An exposed proline sits in a loop of the target, putative sporulation initiation phosphotransferase F from Nitrospiraceae, near a helix bearing aromatic and aliphatic side chains. An 85-residue minibinder is set against this surface. All structures and binding effects described here are computed, and none is an experimental observation.

Target sequence: MKILVVDDEHLVRWFLERSLRKNGHEVITAHNVEDAAAKLNSENIDILFIDLRMPGKNGNDLIGKVDVRGKKPKVIVCSAFVTADREEELRQQGVCIIKKPFMLDEVNDAVEICKQKNDPFSTANSK

Starting binder: NSEREMIYERLYELLEERFAELLSDYSFKLEREDNTFFLAILDEDGDPEFFYEITVDVDSEEEIKELAENMVNTFMSKMEARANQ

Modelled complex:
């Protein structure tokens, strides 16, 4: 799969890029929301990894903009702190969550679970 | 900035000691941005195993030691939980 990793921290991007590439995925990176939006418009992205706590603009703006030729990428949020209310909001949007700190197997599990989670009801009337 | 460099270098030294003592088959990468510390723990092949991020204001040797311990103990707890599955 083609995976876009968005985080302003170099080490997080490196960690995820190396891990996901070793598991056979094509990985591209972005270090801010604007760069990520450009890549979503120019690339077919299957999975979007994003940190909600980026400087300038938060990742919520990007989640609302993920429309590429009528196919939305699956979204995995990677965050150090998520409240129960925020977690529920993301779940209602069909967004998967990995909390920091994490083990490698949590990343790989999230990819497998999230790519298999098609929810046609979330797009039933907008098709 | 020189104070931030001293804190980073001291934390790095403490982590090296803890890894040599408790996690000799692992290595690590440590980064800092403002008051946020980022740790990646790597297996013996150099592949990522664990990622830790914390935003904390540390000023004293004792606080730096506590941060190093929390980082290592969190990884060891995650490993122990995995082994018990």

The binder's third strand pairs with the target backbone beside that proline, P101, with hydrogen bonds from binder E49 and F51 to target L104 and F102, respectively. Its sheet also covers target L11, V12, W14 and F15, while its second helix rests on target P101 and M103. This design is the first running best.

## Mutant 1

E49M/E53V/F75L in the binder is expected to lower affinity greatly. No reliable pose emerges, so the new contacts are unknown. Valine cannot keep the salt bridges from binder E53 to target R53 and K100, and leucine may cover target M103 less well than F75 does. The starting design stays.

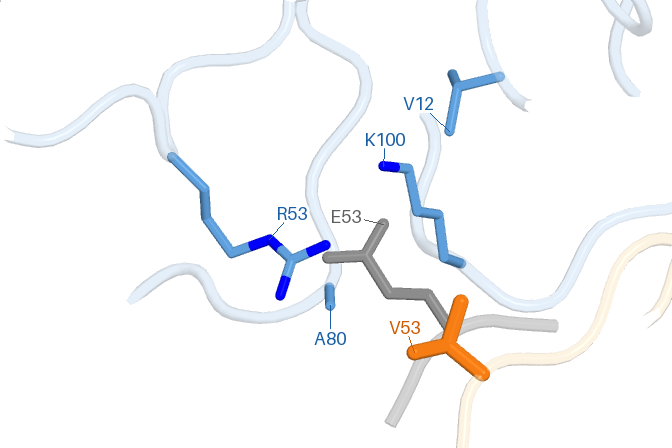
Binder mutation E53V, with the old side chain in gray, the new one in orange, and target V12, R53, A80 and K100 in blue. These views use one predicted model apiece and draw its polar contacts as dashes; some don't hold up in repeat predictions, and the text doesn't count them.

## Mutant 2

The binder is next modified through S24P/F50Y/Y52A, and its predicted affinity rises. On the third strand, Y50 keeps target P101 and M103 but loses F102, and A52 still meets P101. Binder T74 eases away from P101, while loop position 24 makes no stable contact in either form. These contacts do not explain the gain. All three mutations are carried forward.

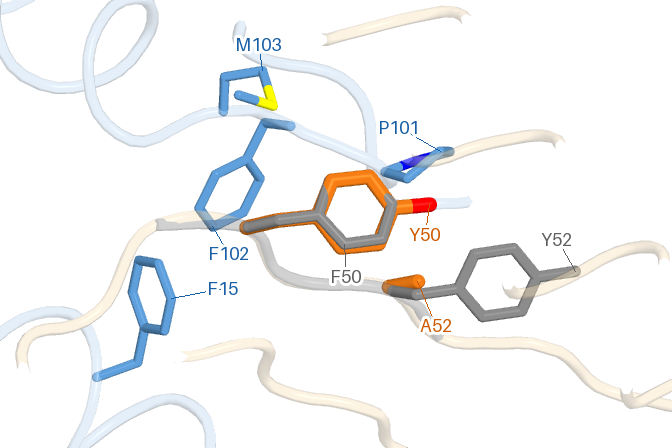
Binder mutations F50Y/Y52A beside target F15, P101, F102 and M103.

## Mutant 3

For G46Y/Y50I/F51L, the computed effect on binding is strongly unfavorable. Loop residue Y46 gains a backbone hydrogen bond to target R18, but I50 loses target P101 and L51 loses target K100. Binder E49 and F75 also part from target M103. Thinner coverage of the target loop is a plausible cause, and the running best is unchanged.

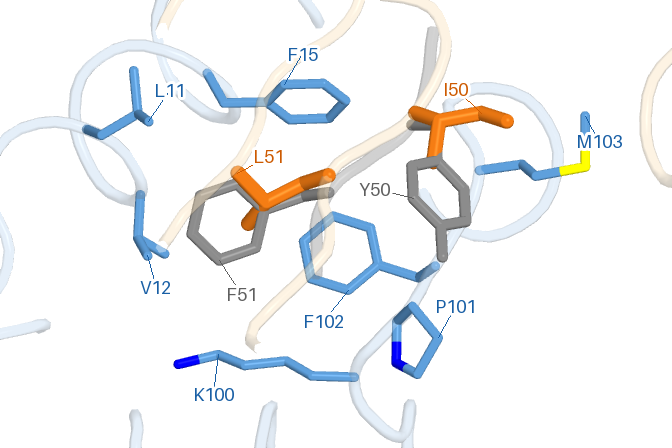
Binder mutations Y50I/F51L with target L11, V12, F15 and K100 through M103.

## Mutant 4

When L39Q/A40E/F51N/E53R is modeled, the complex is severely destabilized, and the binder cannot be placed with confidence. Polar groups replace binder A40 and F51, which both lie against target L11 and F15, and burying them there is probably costly. Arginine at binder position 53 would also face the like charges of target R53 and K100.

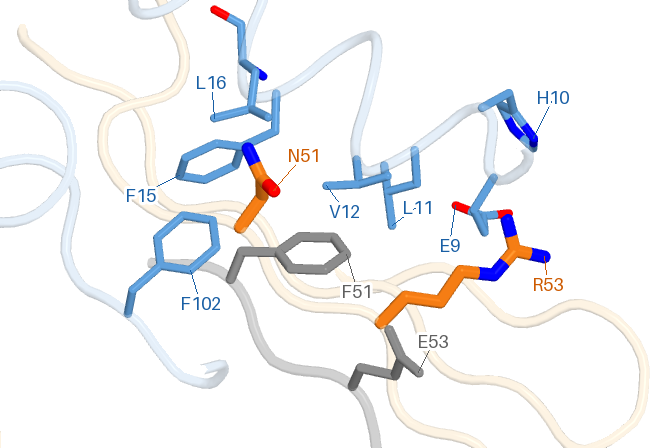
Binder mutations F51N/E53R, laid onto the earlier design's pose, near target E9, L11, V12, F15 and F102.

## Mutant 5

If T36D/P48V/A52R/F75Y is made, the binder is predicted to bind far worse. Its D36 gains a salt bridge to target R53, V48 adds target S19, and R52 and Y75 keep their predecessors' partners. However, binder D47 loses its bridge to target R18, and E53 no longer lies against target K100. These modest shifts explain the large decline only partly.

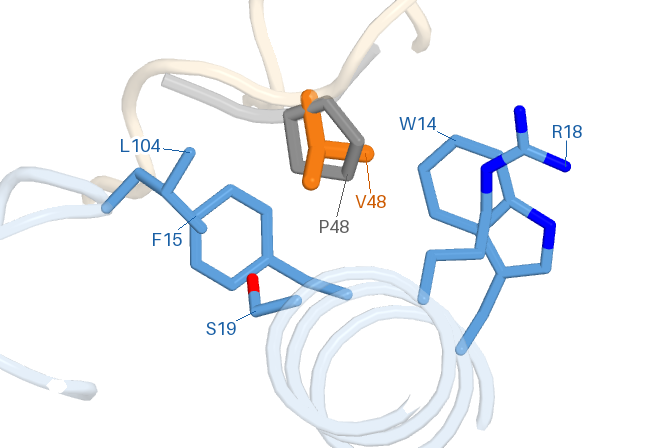
Binder mutation P48V among target W14, F15, R18, S19 and L104.

## Mutant 6

D47E/E49D/K78H is expected to leave affinity about intact. Binder E47 bridges to target R18 but not K22, and D49 retains the backbone bond to target L104. On the helix, H78 keeps target M103 while giving up P101 and E106. The lysine's polar contacts thus appear dispensable in this combination, although the mutant is not adopted.

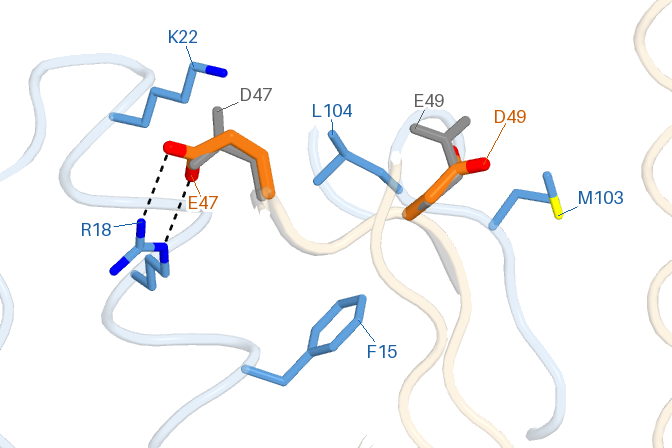
Binder mutations D47E/E49D with target F15, R18, K22, M103 and L104.

## Mutant 7

With the binder altered through T36V/L42Y/G46R/E53S, predicted affinity falls sharply. Second-strand Y42 loses the leucine's contact with target W14, and S53 forfeits both salt bridges, only grazing target A80 and K100. Either loss could outweigh the backbone bond that binder R46 gains to target R18. Position 36 remains without a lasting contact.

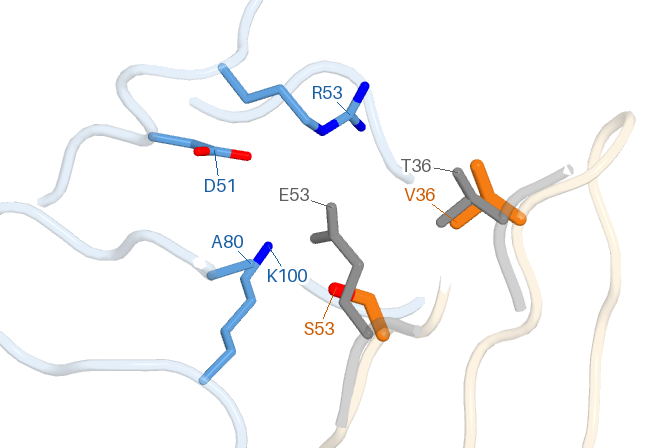
Binder mutations T36V/E53S with target D51, R53, A80 and K100.

## Mutant 8

The modeled effect of P48E/Y50K/A52V is highly unfavorable for binding, with no dependable pose. In the running best, P48 nestles against target W14, F15 and R18, and Y50 covers target P101 and M103. Placing charges on both of these largely nonpolar patches probably contributes, though the role of V52 cannot be separated.

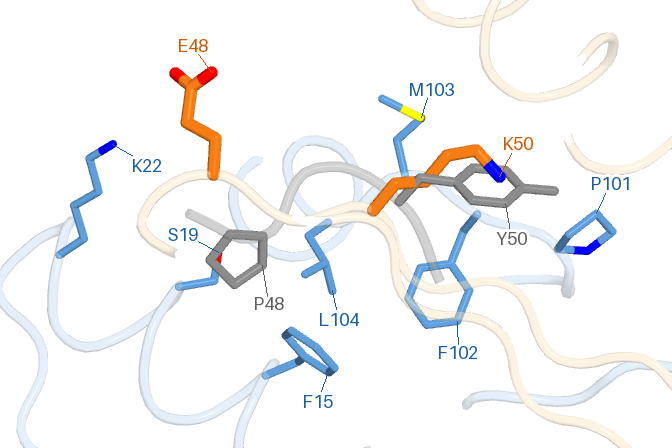
Binder mutations P48E/Y50K with target F15, S19, K22 and P101 through L104.

## Mutant 9

Modeling L39I/E53D/T74D/F75L leaves the complex much less stable. Binder D53 keeps the glutamate's salt bridges, and I39 remains marginal. The helix changes more: D74 and L75 make no consistent contact, and K78 loses its hydrogen bond to the backbone of target P101. A looser fit there may be responsible, even though binder R82 gains target M103 and E106.

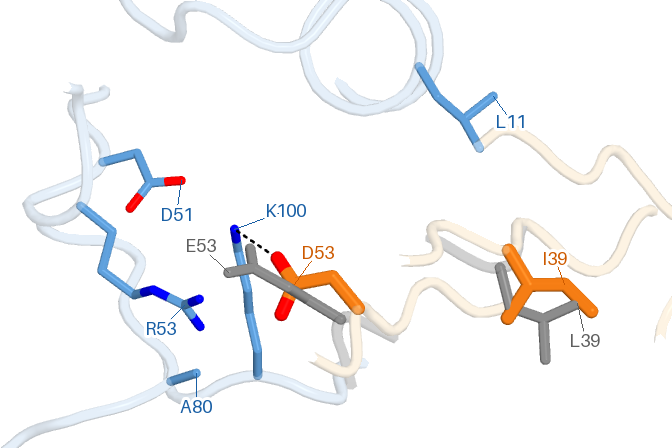
Binder mutations L39I/E53D with target L11, D51, R53, A80 and K100.

## Mutant 10

If E31F/E49Q/F51L/A52G is introduced, the binder is expected to bind worse. Both backbone bonds along the third strand survive, but F31 turns from target L11 to E9, L51 loses target L11 and K100, and G52 scarcely reaches target P101. Binder F38 picks up target V12, which apparently does not repay the lost nonpolar coverage.

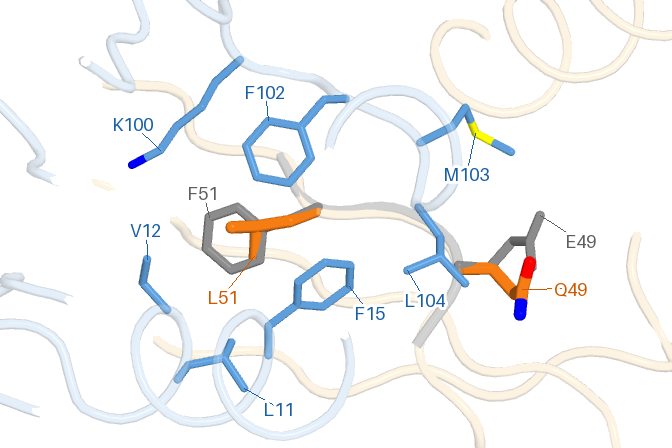
Binder mutations E49Q/F51L with target L11, V12, F15, K100, F102 and L104.

## Mutant 11

E49V/Y50F/E53Q is expected to leave affinity essentially unchanged. Binder V49 keeps the backbone bond to target L104, and F50 covers the same residues as the tyrosine. Q53 trades two salt bridges for a hydrogen bond to target K100, while removing a negative charge beside target D51, and these effects may offset each other. The running best stays.

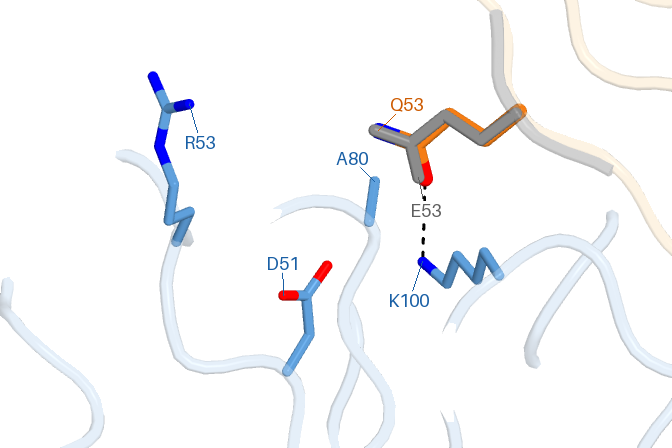
Binder mutation E53Q facing target D51, R53, A80 and K100.

## Mutant 12

Through E33S/Y50W/F51M/E53R, the binder's computed affinity falls. Its S33 replaces a repulsion with a hydrogen bond to target E9, and W50 and M51 keep most of the earlier packing. The new arginine, however, sits close to the target's own R53, and binder K78 loses its polar links to target P101 and E106. Charge repulsion is one likely contributor.

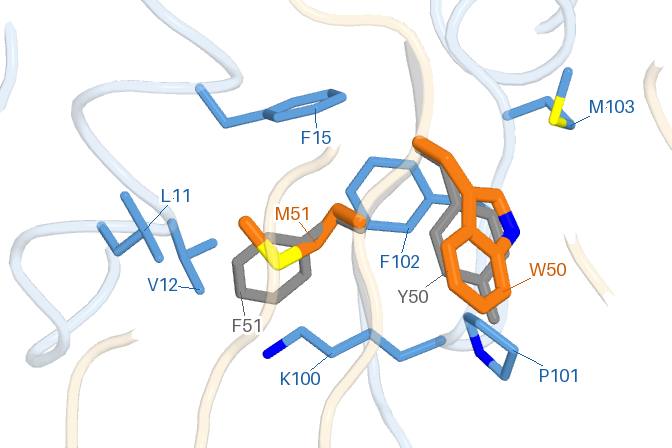
Binder mutations Y50W/F51M with target L11, V12, F15 and K100 through M103.

## Mutant 13

For P48Y/F51M/A52W/T55I, the predicted effect is very unfavorable for binding, and no trustworthy pose is found. Large rings replace two compact binder residues, P48 against the target helix and A52 against target P101. Crowding is conceivable, particularly at position 48, since position 52 accommodates a tyrosine in the starting design.

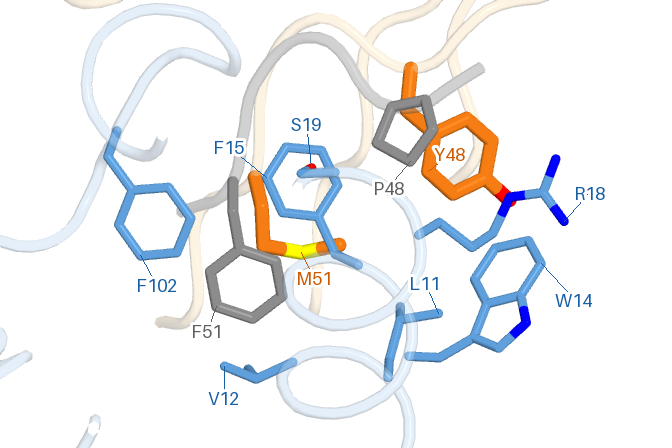
Binder mutations P48Y/F51M with target L11, V12, W14, F15, R18 and F102.

## Mutant 14

When L42A/Y50M/A52M/R82G is modeled, the complex is greatly destabilized. Both methionines preserve the contacts of the residues they replace. In contrast, binder A42 no longer reaches target W14, and G82 loses the salt bridge and packing with target D105. These truncations seem the likelier causes, and glycine may also weaken the end of the helix.

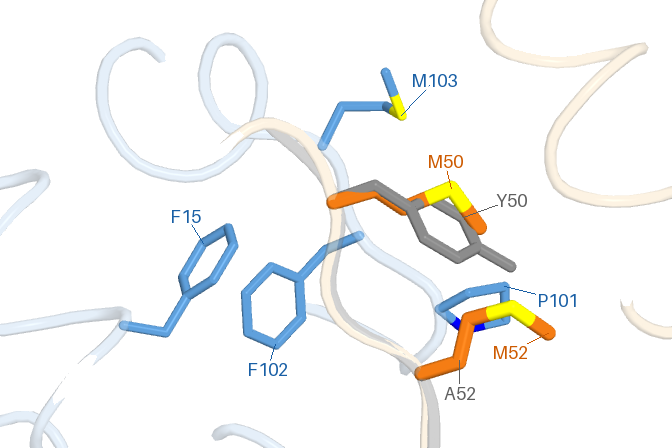
Binder mutations Y50M/A52M beside target F15, P101, F102 and M103.

## Mutant 15

If E49I/F51L/E53Q/K78M is made, the binder is predicted to bind better. Its I49 and L51 keep the backbone pairing, though L51 loses target K100. Q53 gives up the salt bridges but hydrogen bonds to K100 and meets target A80, without repelling target D51. M78 exchanges the lysine's polar links for packing across target P101, F102 and M103, while binder F38 and R82 gain target V12 and M103, respectively.

Fuller nonpolar coverage may explain the improvement, but no single mutation can be credited. All four enter the running best.

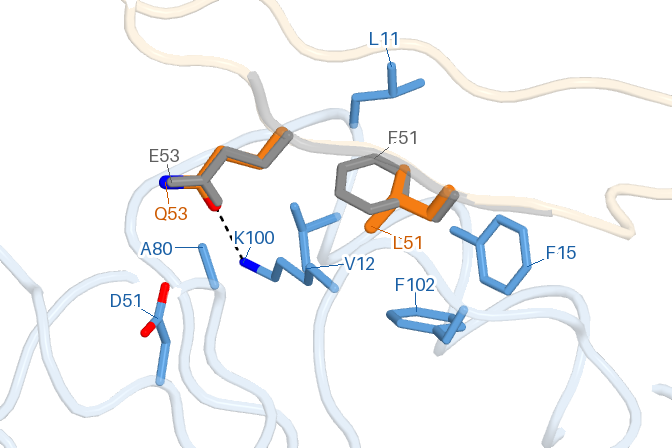
Binder mutations F51L/E53Q with target L11, V12, F15, D51, A80, K100 and F102.

## Mutant 16

E31A/Q53E/M79N is expected to leave affinity roughly where it is. Binder E53 regains a salt bridge to target K100 along with the repulsion from target D51, again suggesting an even trade. A31 keeps target L11 while shedding both a hydrogen bond to H10 and a like charge near E9, and N79 still touches target M103. The mutations are not retained.

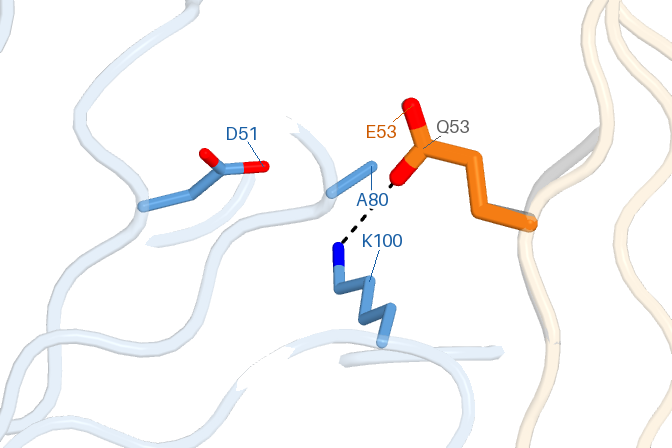
Binder mutation Q53E facing target D51, A80 and K100.

## Mutant 17

Once the binder is changed through E33L/L51V/A52N/R82M, its predicted affinity drops steeply. V51 keeps the backbone bond but falls short of target L11 and V12, and M82 loses the salt bridges to target D105 and E106. Both losses could matter. Binder N52 still meets target P101, and L33 removes a like charge near target E9 without rescuing the mutant.

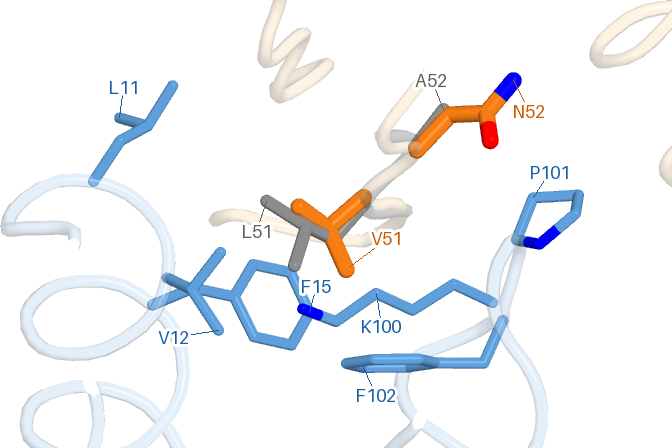
Binder mutations L51V/A52N with target L11, V12, F15 and K100 through F102.

## Mutant 18

The computed effect of E33A/D47N/P48A is about neutral for binding. In the binder loop, N47 replaces two salt bridges with a hydrogen bond to target K22, and A48 keeps target W14 and F15 but loses R18. Compensation may come from a backbone bond between binder G46 and target R18, and from A33 relieving repulsion with target E9. The running best stands.

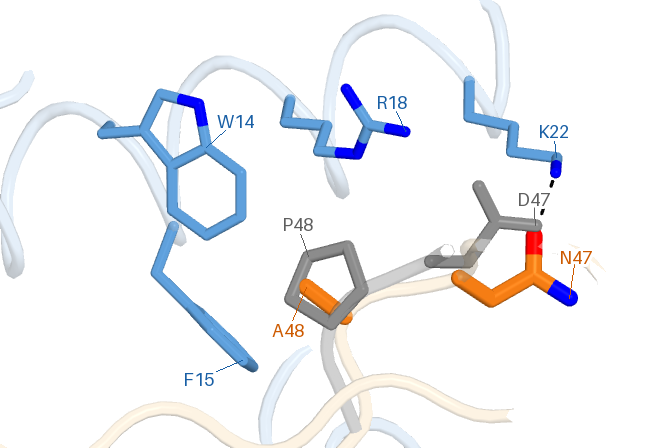
Binder mutations D47N/P48A with target W14, F15, R18 and K22.

## What the predictions favor

The best design overall is mutant 15, which carries S24P/E49I/F50Y/F51L/Y52A/E53Q/K78M relative to the start. Its interface is modeled with confidence, and it is predicted to bind far better than the starting binder.

Final binder: NSEREMIYERLYELLEERFAELLPDYSFKLEREDNTFFLAILDEDGDPIYLAQITVDVDSEEEIKELAENMVNTFMSMMEARANQ

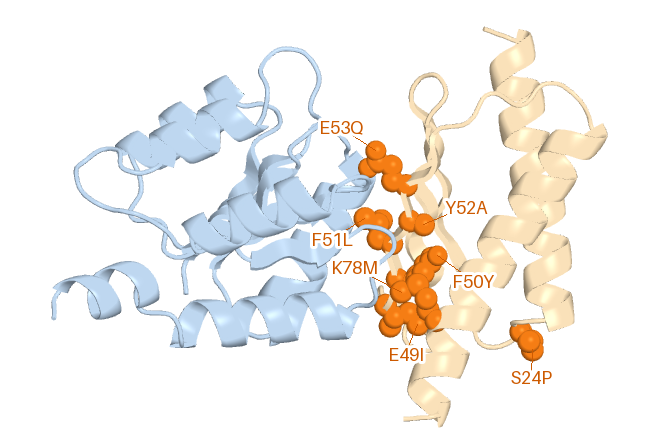
The final complex, with the target in pale blue, the binder in pale orange, and side chains that differ from the start as orange spheres.

Because every mutant combines several mutations, preferences at single positions are inferences. The predictions favor a strand whose positions 49 and 51 pair with the backbone of target L104 and F102. Binder position 49 accepts acidic or branched nonpolar side chains. Position 51 suits phenylalanine or leucine reaching target L11, V12 and F15, although leucine appears in both improved and weakened mutants. Position 50 suits phenylalanine or tyrosine over target P101 and M103, with alanine sufficient at 52. At 53, glutamine or glutamate engages target K100.

Around this strand, the favored binder has leucine at 42 against target W14, and compact proline or alanine at 48 against W14 and F15. Its helix offers F75 and M78 to the target loop and R82 to target D105 and E106, whereas the salt bridges from binder positions 47 and 78 appear replaceable. The predictions argue against polar or charged groups at binder positions 40 and 51, a charge at 48 or 50, arginine at 53, and replacements that leave target L11, W14 or M103 less well covered.